The target was the cAMP-binding domain of a bacterial CRP or cAMP-dependent protein kinase regulatory subunit.

Target sequence: MQVLRDHFEKIISLTDTEFSYISSFFRHRKVMKKQFILQEGDPVSHEYFVVKGCLKAYVLDSEDKTHILSFALADWWTSDYQALYTHTPSSIFLEAVVPTEIYYIAQEDKERLCAEMHKVEHFWRKKNAMGYVGLQRRILSMLTHNAKDRYEQLLQQYPALFQVVPKQDLAAFLGVSRETLSRLYSKKM

Starting nanobody, numbered sequentially: DVQLVESGGGSVQAGGSLRLSCAASGRTISTFIVAWFRQAPGKEREFVVAIDAYAGATSYADSVKGRFTISVDNAKDTVYLQMNSLKPEDTAVYYCAALDRGGGYFSPYEYWGLGTQVTVSS

This is the structural model for those sequences.
Amino acid sequence: MQVLRDHFEKIISLTDTEFSYISSFFRHRKVMKKQFILQEGDPVSHEYFVVKGCLKAYVLDSEDKTHILSFALADWWTSDYQALYTHTPSSIFLEAVVPTEIYYIAQEDKERLCAEMHKVEHFWRKKNAMGYVGLQRRILSMLTHNAKDRYEQLLQQYPALFQVVPKQDLAAFLGVSRETLSRLYSKKM
Amino acid sequence: DVQLVESGGGSVQAGGSLRLSCAASGRTISTFIVAWFRQAPGKEREFVVAIDAYAGATSYADSVKGRFTISVDNAKDTVYLQMNSLKPEDTAVYYCAALDRGGGYFSPYEYWGLGTQVTVSS
């Protein structure tokens, strides 16, 4: 719970009573390596917070090639946000890369918290804005940088990612072949 | 307000050692990726090393691997850079920088110290 409290307190100040109330809406789950939290076609009603481990969000194209949308490490939120907010079945897979510990909250309960506590509404407004900025940066990086530059930047910013994510998935995330990534990885590791 | 303050810079002979410190205030250091960058006169700023202050994972620039070691003391909100076997090409202003762990991929480092000078004479 301290990781969750520290995460909220990046943006808002909470009393012990306020945090106790907020945390009462969260459930806890441990997910084994390769277990799915979401599969394509599932109903989506929750948002997930990673305490420890790593989740990958991905789609399969018509040739069964994996396209990684994101990884979520400790201190990250993830879900199928399109499905969650448009009330449609999931279009993605959400899968544990390694044994992963999560807290999760139903969208209905999150909306209730936001209505009841203005500071929670402020937290989620800021968090959503930061999420949009992060997506914009990812798109710009894919459009304006080569794979070597993206690899180096990611290594500099998120060394933990390279410790837990298999090379195949990193290659898919960076938009390169596994062979190309292995040449980059062997030179830098 | 998040602030980073470097210390420990100075002058040494080639082959010598220095230990840099980066003290964080305003937020718990475990919420950051913390990095050291350096800039020599007339050159662009370059990456030296990073640490995930929560997970402990590290990455090093090739030019410093085996010579430099980064560590974190979460109780003191401080990151250390032990620099051994120093070379004249290590001469630079060293900057501590921090990135929010949850700030998203390809985010710029948001918080910067003012820098500390390291000079290595031959």
């Amino acid at each position: 719970m301290q990781v969750l409290r520290d995460h909220f307190e990046k943006i808002i100040s909470l009393t012990d009573t306020e945090f106790s109330y907020i945390s009462s809406f969260f459930r806890h789950r441990k997910v084994m390596k390769k277990q799915f939290i979401l599969q394509e076609g599932d109903p989506v009603s929750h948002e997930y917070f990673v305490v420890k481990g790593c989740l990958k969000a991905y789609v399969l194209d018509s040739e069964d090639k994996t396209h990684i949308l994101s990884f979520a490490l400790a201190d990250w939120w993830t879900s199928d946000y399109q499905a969650l907010y448009t009330h449609t079945p999931s279009s993605i897979f959400l899968e544990a890369v390694v044994p992963t510990e999560i807290y999760y909250i139903a969208q209905e309960d999150k909306e209730r918290l936001c209505a009841e506590m203005h500071k929670v509404e402020h937290f989620w407004r800021k968090k959503n804005a930061m999420g949009y900025v992060g997506l914009q940066r990812r798109i710009l990086s894919m459009l304006t940088h080569n794979a070597k530059d993206r690899y180096e930047q990611l290594l500099q910013q998120y060394p933990a990612l390279f410790q837990v994510v298999p090379k195949q998935d990193l290659a898919a995330f960076l938009g390169v072949s596994r062979e190309t990534l292995s040449r980059l990885y062997s030179k830098k590791m | 307000d998040v602030q980073l303050v470097e210390s420990g810079g100075g002058s040494v002979q080639a082959g010598g050692s220095l230990r840099l410190s980066c003290a964080a205030s305003g937020r718990t250091i475990s919420t950051f990726i913390v990095a050291w960058f350096r800039q020599a006169p007339g050159k662009e700023r370059e990456f030296v090393v990073a640490i995930d202050a929560y997970a402990g994972a590290t990455s090093y620039a090739d030019s410093v691997k085996g010579r430099f070691t980064i560590s974190v003391d979460n109780a003191k909100d401080t990151v250390y850079l032990q620099m051994n076997s120093l070379k004249p090409e290590d001469t630079a202003v060293y900057y501590c920088a921090a990135l929010d762990r949850g700030g998203g991929y390809f985010s710029p480092y948001e918080y910067w110290g003012l820098g500390t000078q390291v000079t290595v004479s031959s």

All structures, and all gains or losses in binding, were computed rather than measured.

## Mutant 1: positions 105 and 108

Y105M+P108Y was predicted to leave affinity about unchanged and was not kept. Methionine gave up the tyrosine's hydrogen bond to the target's F71 backbone but lay among F71, W76, L161 and F173, suggesting that this pocket mainly needed hydrophobic bulk. Y108, like the proline, rested against target R137.

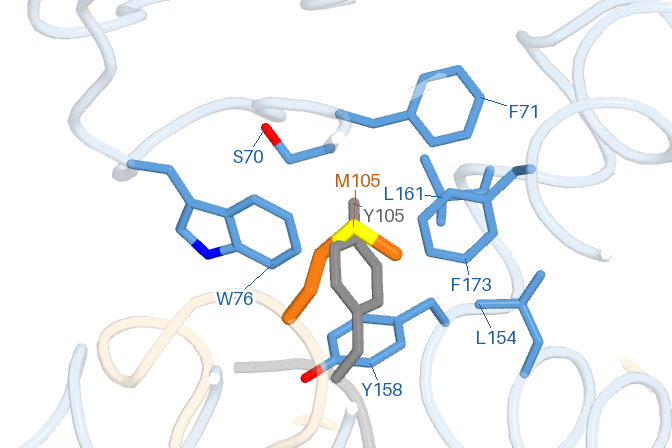
Y105M near target F71, W76 and F173, with the old side chain gray, the new one orange and target residues blue. These views use one predicted model apiece and draw its polar contacts as dashes; the text counts only contacts that most of the models share.

## Mutant 2: positions 33 and 107

The I33L+S107N complex was modelled as binding less tightly than the reference. L33 still touched target Q157, and N107 preserved the serine's hydrogen bonds to target R137 and Q157. Binder A57 lost touch with target Q163, but the contacts hardly explained the decline.

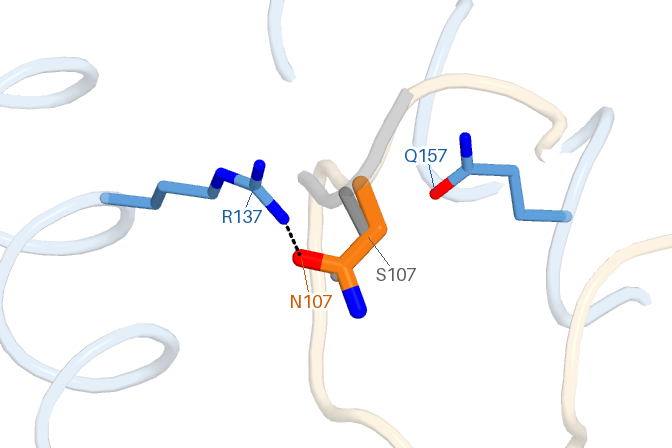
S107N beside target R137 and Q157.

## Mutant 3: positions 104 and 105

G104I+Y105R looked, in the prediction, like a worse binder than the reference. The arginine left the tyrosine's pocket for target G134, while I104 took over part of it, against F71, Y158, L161 and F173. Binder F106 lost target S141 and R150. The loop had probably rearranged to avoid burying a charge.

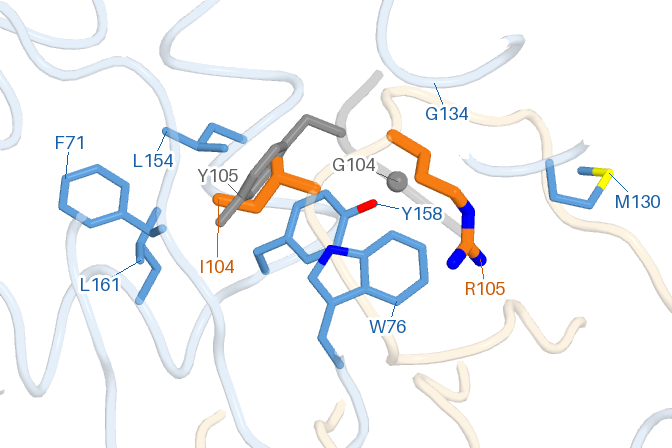
G104I+Y105R among target F71, W76, G134 and Y158.

## Mutant 4: positions 52 and 54

Adding D52Q+Y54F was expected to weaken binding greatly, and no reliable complex emerged. In CDR2, D52 had only grazed target P159 and A160, while Y54 had contacted target V3 and A74 and hydrogen-bonded to the V51 backbone. Either the lost hydroxyl or the longer side chain at 52 could have been responsible.

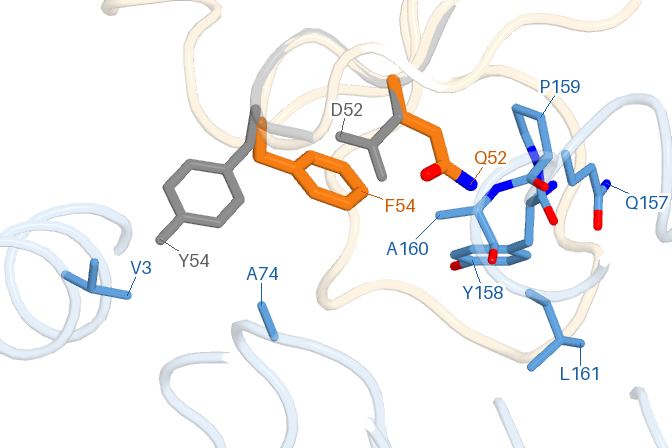
D52Q+Y54F laid onto the reference pose near target V3, A74 and P159.

## Mutant 5: positions 106 and 107

For F106R+S107F, the computed verdict was a severely impaired binder with no convincing placement. F106 had nestled against target R138, S141, R150 and Q153, where another arginine would likely be repelled. Phenylalanine at 107 also removed the hydroxyl that had bonded to target R137.

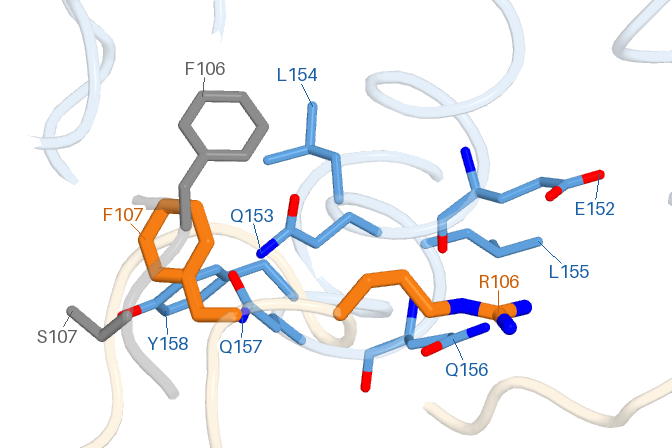
F106R+S107F laid onto the reference pose by target Q153, L154 and Q157.

## Mutant 6: positions 100 and 105

D100Y+Y105K was predicted to reduce affinity sharply, leaving the pose uncertain. It removed D100's salt bridge with target K10 and put a charge where Y105 had met target W76, L154, Y158 and F173. The lysine echoed the earlier arginine, though neither was tested alone.

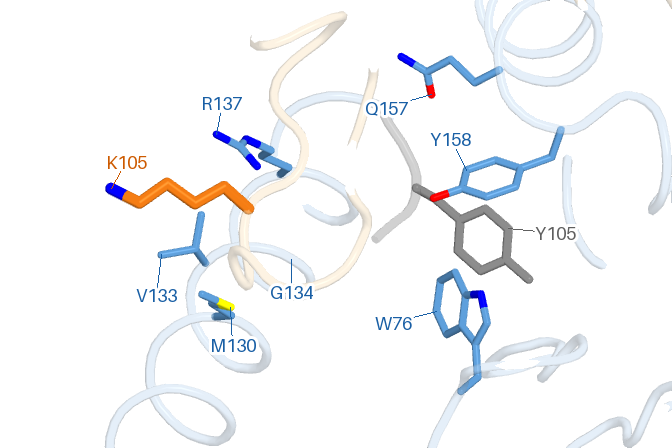
Y105K laid onto the reference pose near target W76, R137 and Y158.

## Mutant 7: positions 55 and 104

The A55L+G104F complex was modelled as binding more tightly and became the reference. A55 had scarcely reached target A160, whereas leucine met target L73. F104 kept the glycine's backbone hydrogen bond to target Y158 and added a ring against M130 and G134. Both replacements covered nonpolar surface, a plausible source of the gain, and binder R101 formed a salt bridge with target D75.

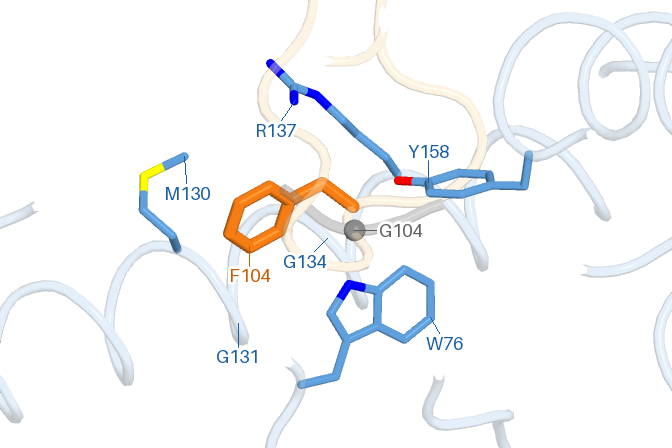
G104F beside target M130, G134 and Y158.

## Mutant 8: positions 33 and 52

I33V+D52Y looked far worse than the reference in the prediction, which found no dependable pose. Valine shortened a CDR1 side chain that had touched target Q157, and tyrosine put a large ring near target P159 and A160. As in mutant 4, enlarging D52 may have caused crowding.

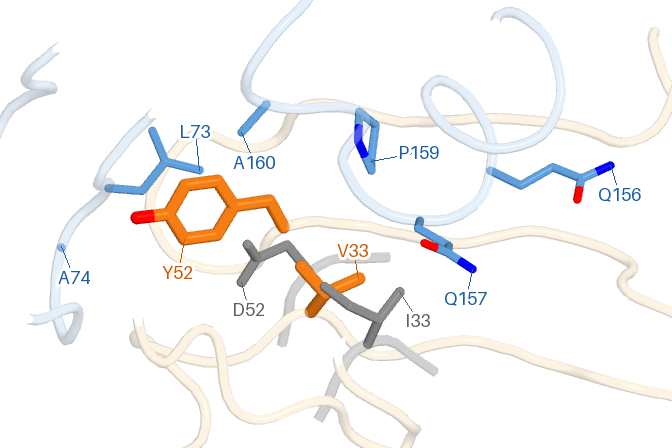
I33V+D52Y near target Q157, P159 and A160.

## Mutant 9: positions 58 and 110

Adding T58Y+E110W was expected to make binding much weaker, and the nanobody could not be placed reliably. T58 had only brushed target P159 and Q163, and E110 target R137. Such slight contacts explained little, although losing an acid near that arginine may have mattered.

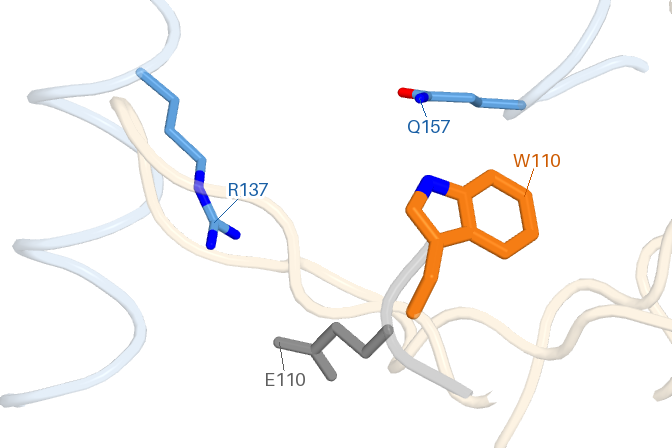
E110W laid onto the reference pose near target R137 and Q157.

## Mutant 10: positions 107 and 109

For S107G+Y109W, the computed verdict was an improved binder, and both replacements were carried forward. Glycine surrendered the hydrogen bond to target R137, but its backbone now bonded to Q153 as well as Q157. Tryptophan traded a hydrogen bond to the target's Q156 backbone for contact with Q156 and Q157. Binder G103 gained a backbone bond to target Y158, so the loop may have settled more snugly.

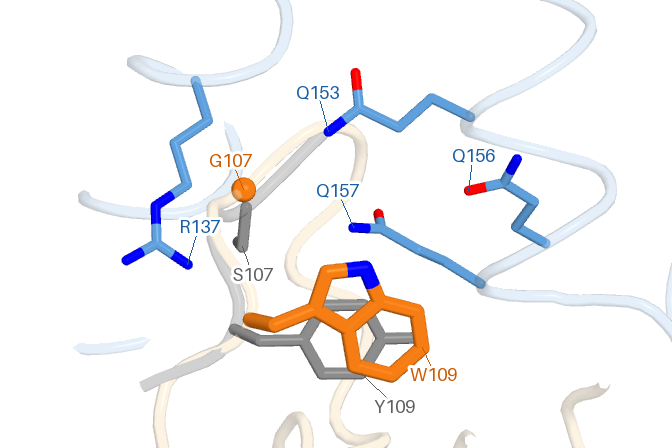
S107G+Y109W beside target R137, Q153, Q156 and Q157.

## Mutant 11: positions 31 and 106

T31S+F106S was predicted to lower affinity drastically and gave no trustworthy complex. T31 had touched target K10, while F106 had spanned target R138, S141, Q153, L154 and F173. Losing that ring seemed likelier to matter than losing threonine's methyl group.

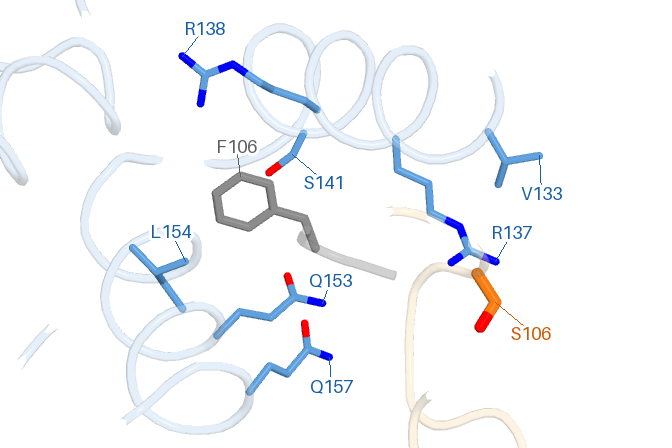
F106S laid onto the reference pose among target R138, S141, Q153 and L154.

## Mutant 12: positions 33 and 102

The I33P+G102A variant was modelled as binding far less tightly, with its position unresolved. I33 had touched target Q157, and G102 lay just within reach of target W76 and Y158. Both replacements restricted the backbone and might have distorted the loops.

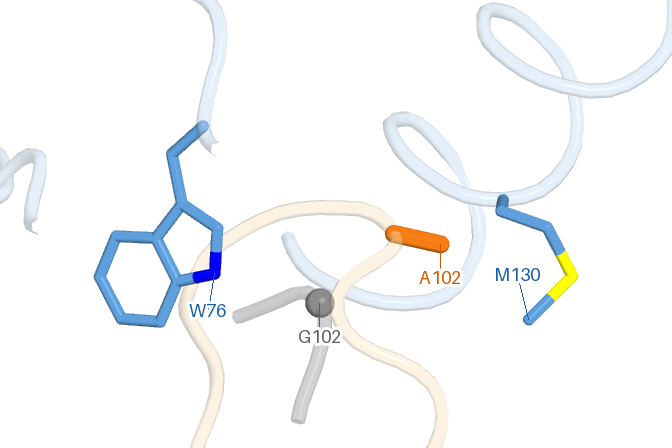
G102A near target W76 and M130.

## Mutant 13: positions 50 and 105

A50K+Y105E looked like a much worse binder in the model and had no credible pose. A50 had skirted target Q156, and Y105 in this reference leaned only on target Y158. Both positions gained charges that were probably costly to bury.

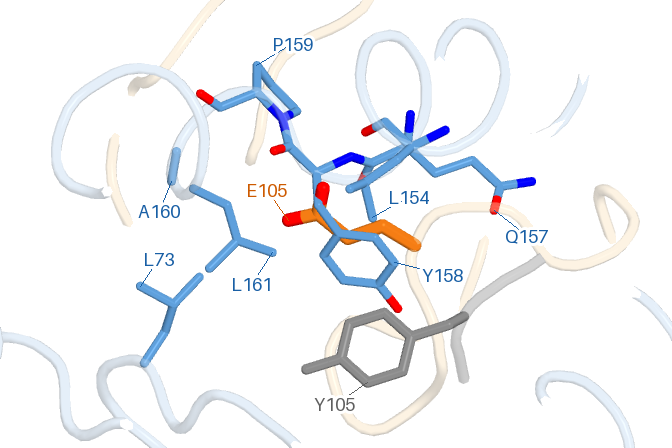
Y105E laid onto the reference pose near target L154, Y158 and L161.

## Mutant 14: positions 59 and 105

Adding S59E+Y105F was expected to tighten binding, and this mutant became the reference. Where tyrosine had touched only target Y158, phenylalanine sat among W76, L154, Y158, L161 and F173. Without a hydroxyl to satisfy, the ring presumably entered the pocket more easily. E59 kept the serine's contact with target L155 and added P159, so it may have shared in the gain.

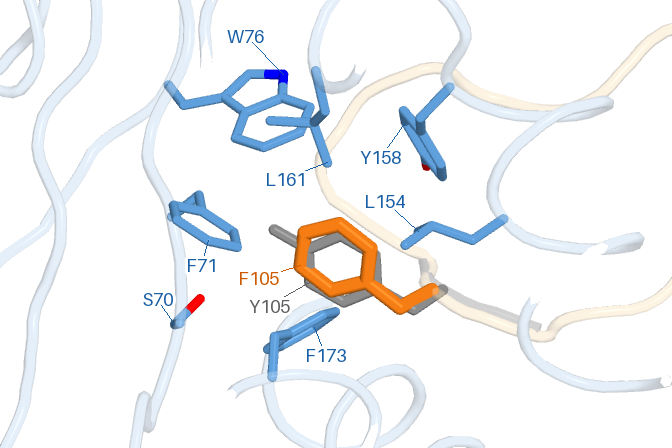
Y105F among target W76, L154, Y158, L161 and F173.

## Mutant 15: positions 102 and 106

For G102S+F106A, the computed verdict was an impaired binder. S102 remained marginal, near target W76 and M130. Alanine retained only Q153 from the phenylalanine's broad footprint on the target. Binder F105 shifted toward target R138 and lost W76, Y158 and L161, suggesting that the neighbouring rings had held each other in place.

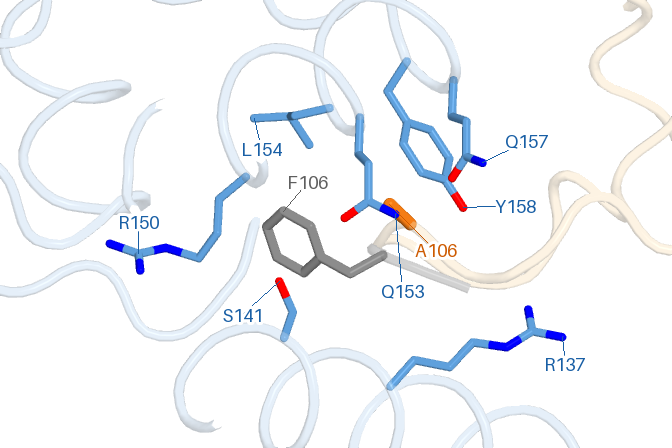
F106A near target S141, R150, Q153 and L154.

## Mutant 16: positions 54 and 105

Y54M+F105E was predicted to cut affinity heavily, with no secure binding mode. Methionine replaced a ring lying against target A74 and D75. Glutamate brought a carboxylate to the hydrophobic pocket F105 had filled, probably the larger penalty.

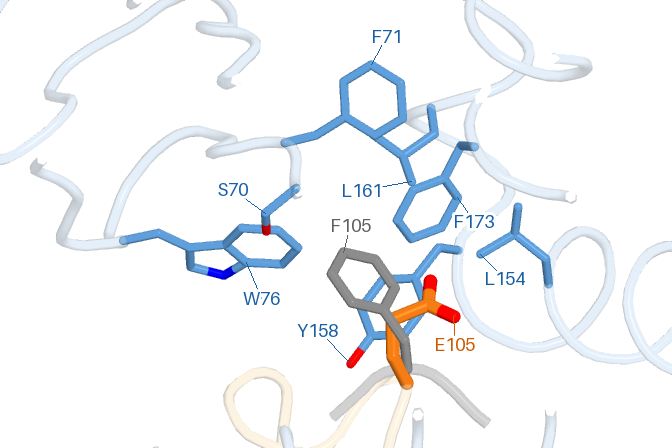
F105E laid onto the reference pose among target W76, L154, Y158 and F173.

## Mutant 17: positions 99 and 106

The L99H+F106N variant was modelled as binding much less tightly, and its placement was unreliable. L99 had rested against target Q157. A small, polar asparagine was unlikely to reproduce F106's contacts with target L154, F173 and L174.

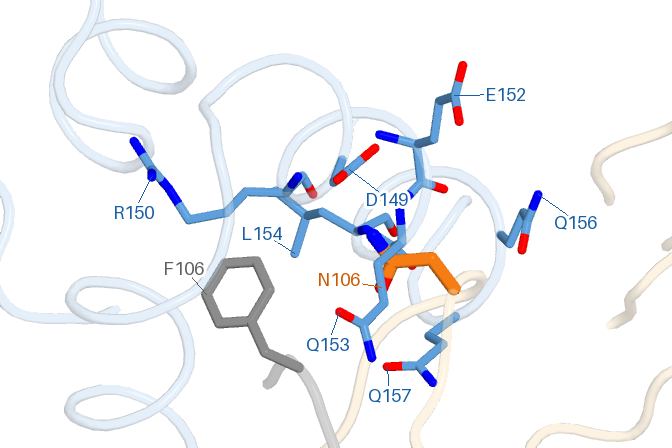
F106N laid onto the reference pose near target R150, Q153 and L154.

## What the predictions favored

The best design was mutant 14, carrying A55L+S59E+G104F+Y105F+S107G+Y109W. It was predicted to bind far better than the start, with a confidently modelled interface.

Final sequence: DVQLVESGGGSVQAGGSLRLSCAASGRTISTFIVAWFRQAPGKEREFVVAIDAYLGATEYADSVKGRFTISVDNAKDTVYLQMNSLKPEDTAVYYCAALDRGGFFFGPWEYWGLGTQVTVSS

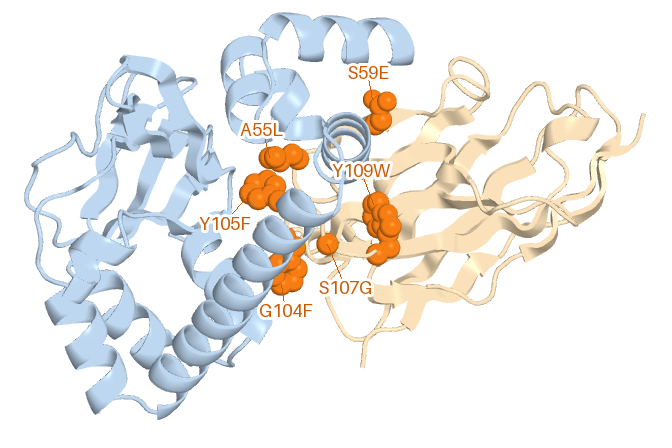
The final complex, with the target pale blue, the binder pale orange and side chains differing from the start as orange spheres.

Because replacements came in pairs, individual preferences remained inferences. The predictions favored three consecutive aromatic rings in CDR3: F104 against target M130 and G134, F105 in the pocket of W76, L154, Y158, L161 and F173, and F106 between R138, R150, L154 and L174. They also favored glycine at 107, amid the loop's backbone hydrogen bonds to target Q153, Q157 and Y158, and tryptophan at 109 against Q157. In CDR2, they favored Y54 against target A74 and D75, leucine at 55 against L73, and glutamate at 59 alongside L155 and P159.

The changes to avoid were a charge at binder position 105 and a small, polar or charged residue at 106. More tentatively, the predictions favored leaving binder I33, D52 and G102 alone, since every mutant that altered them fared worse.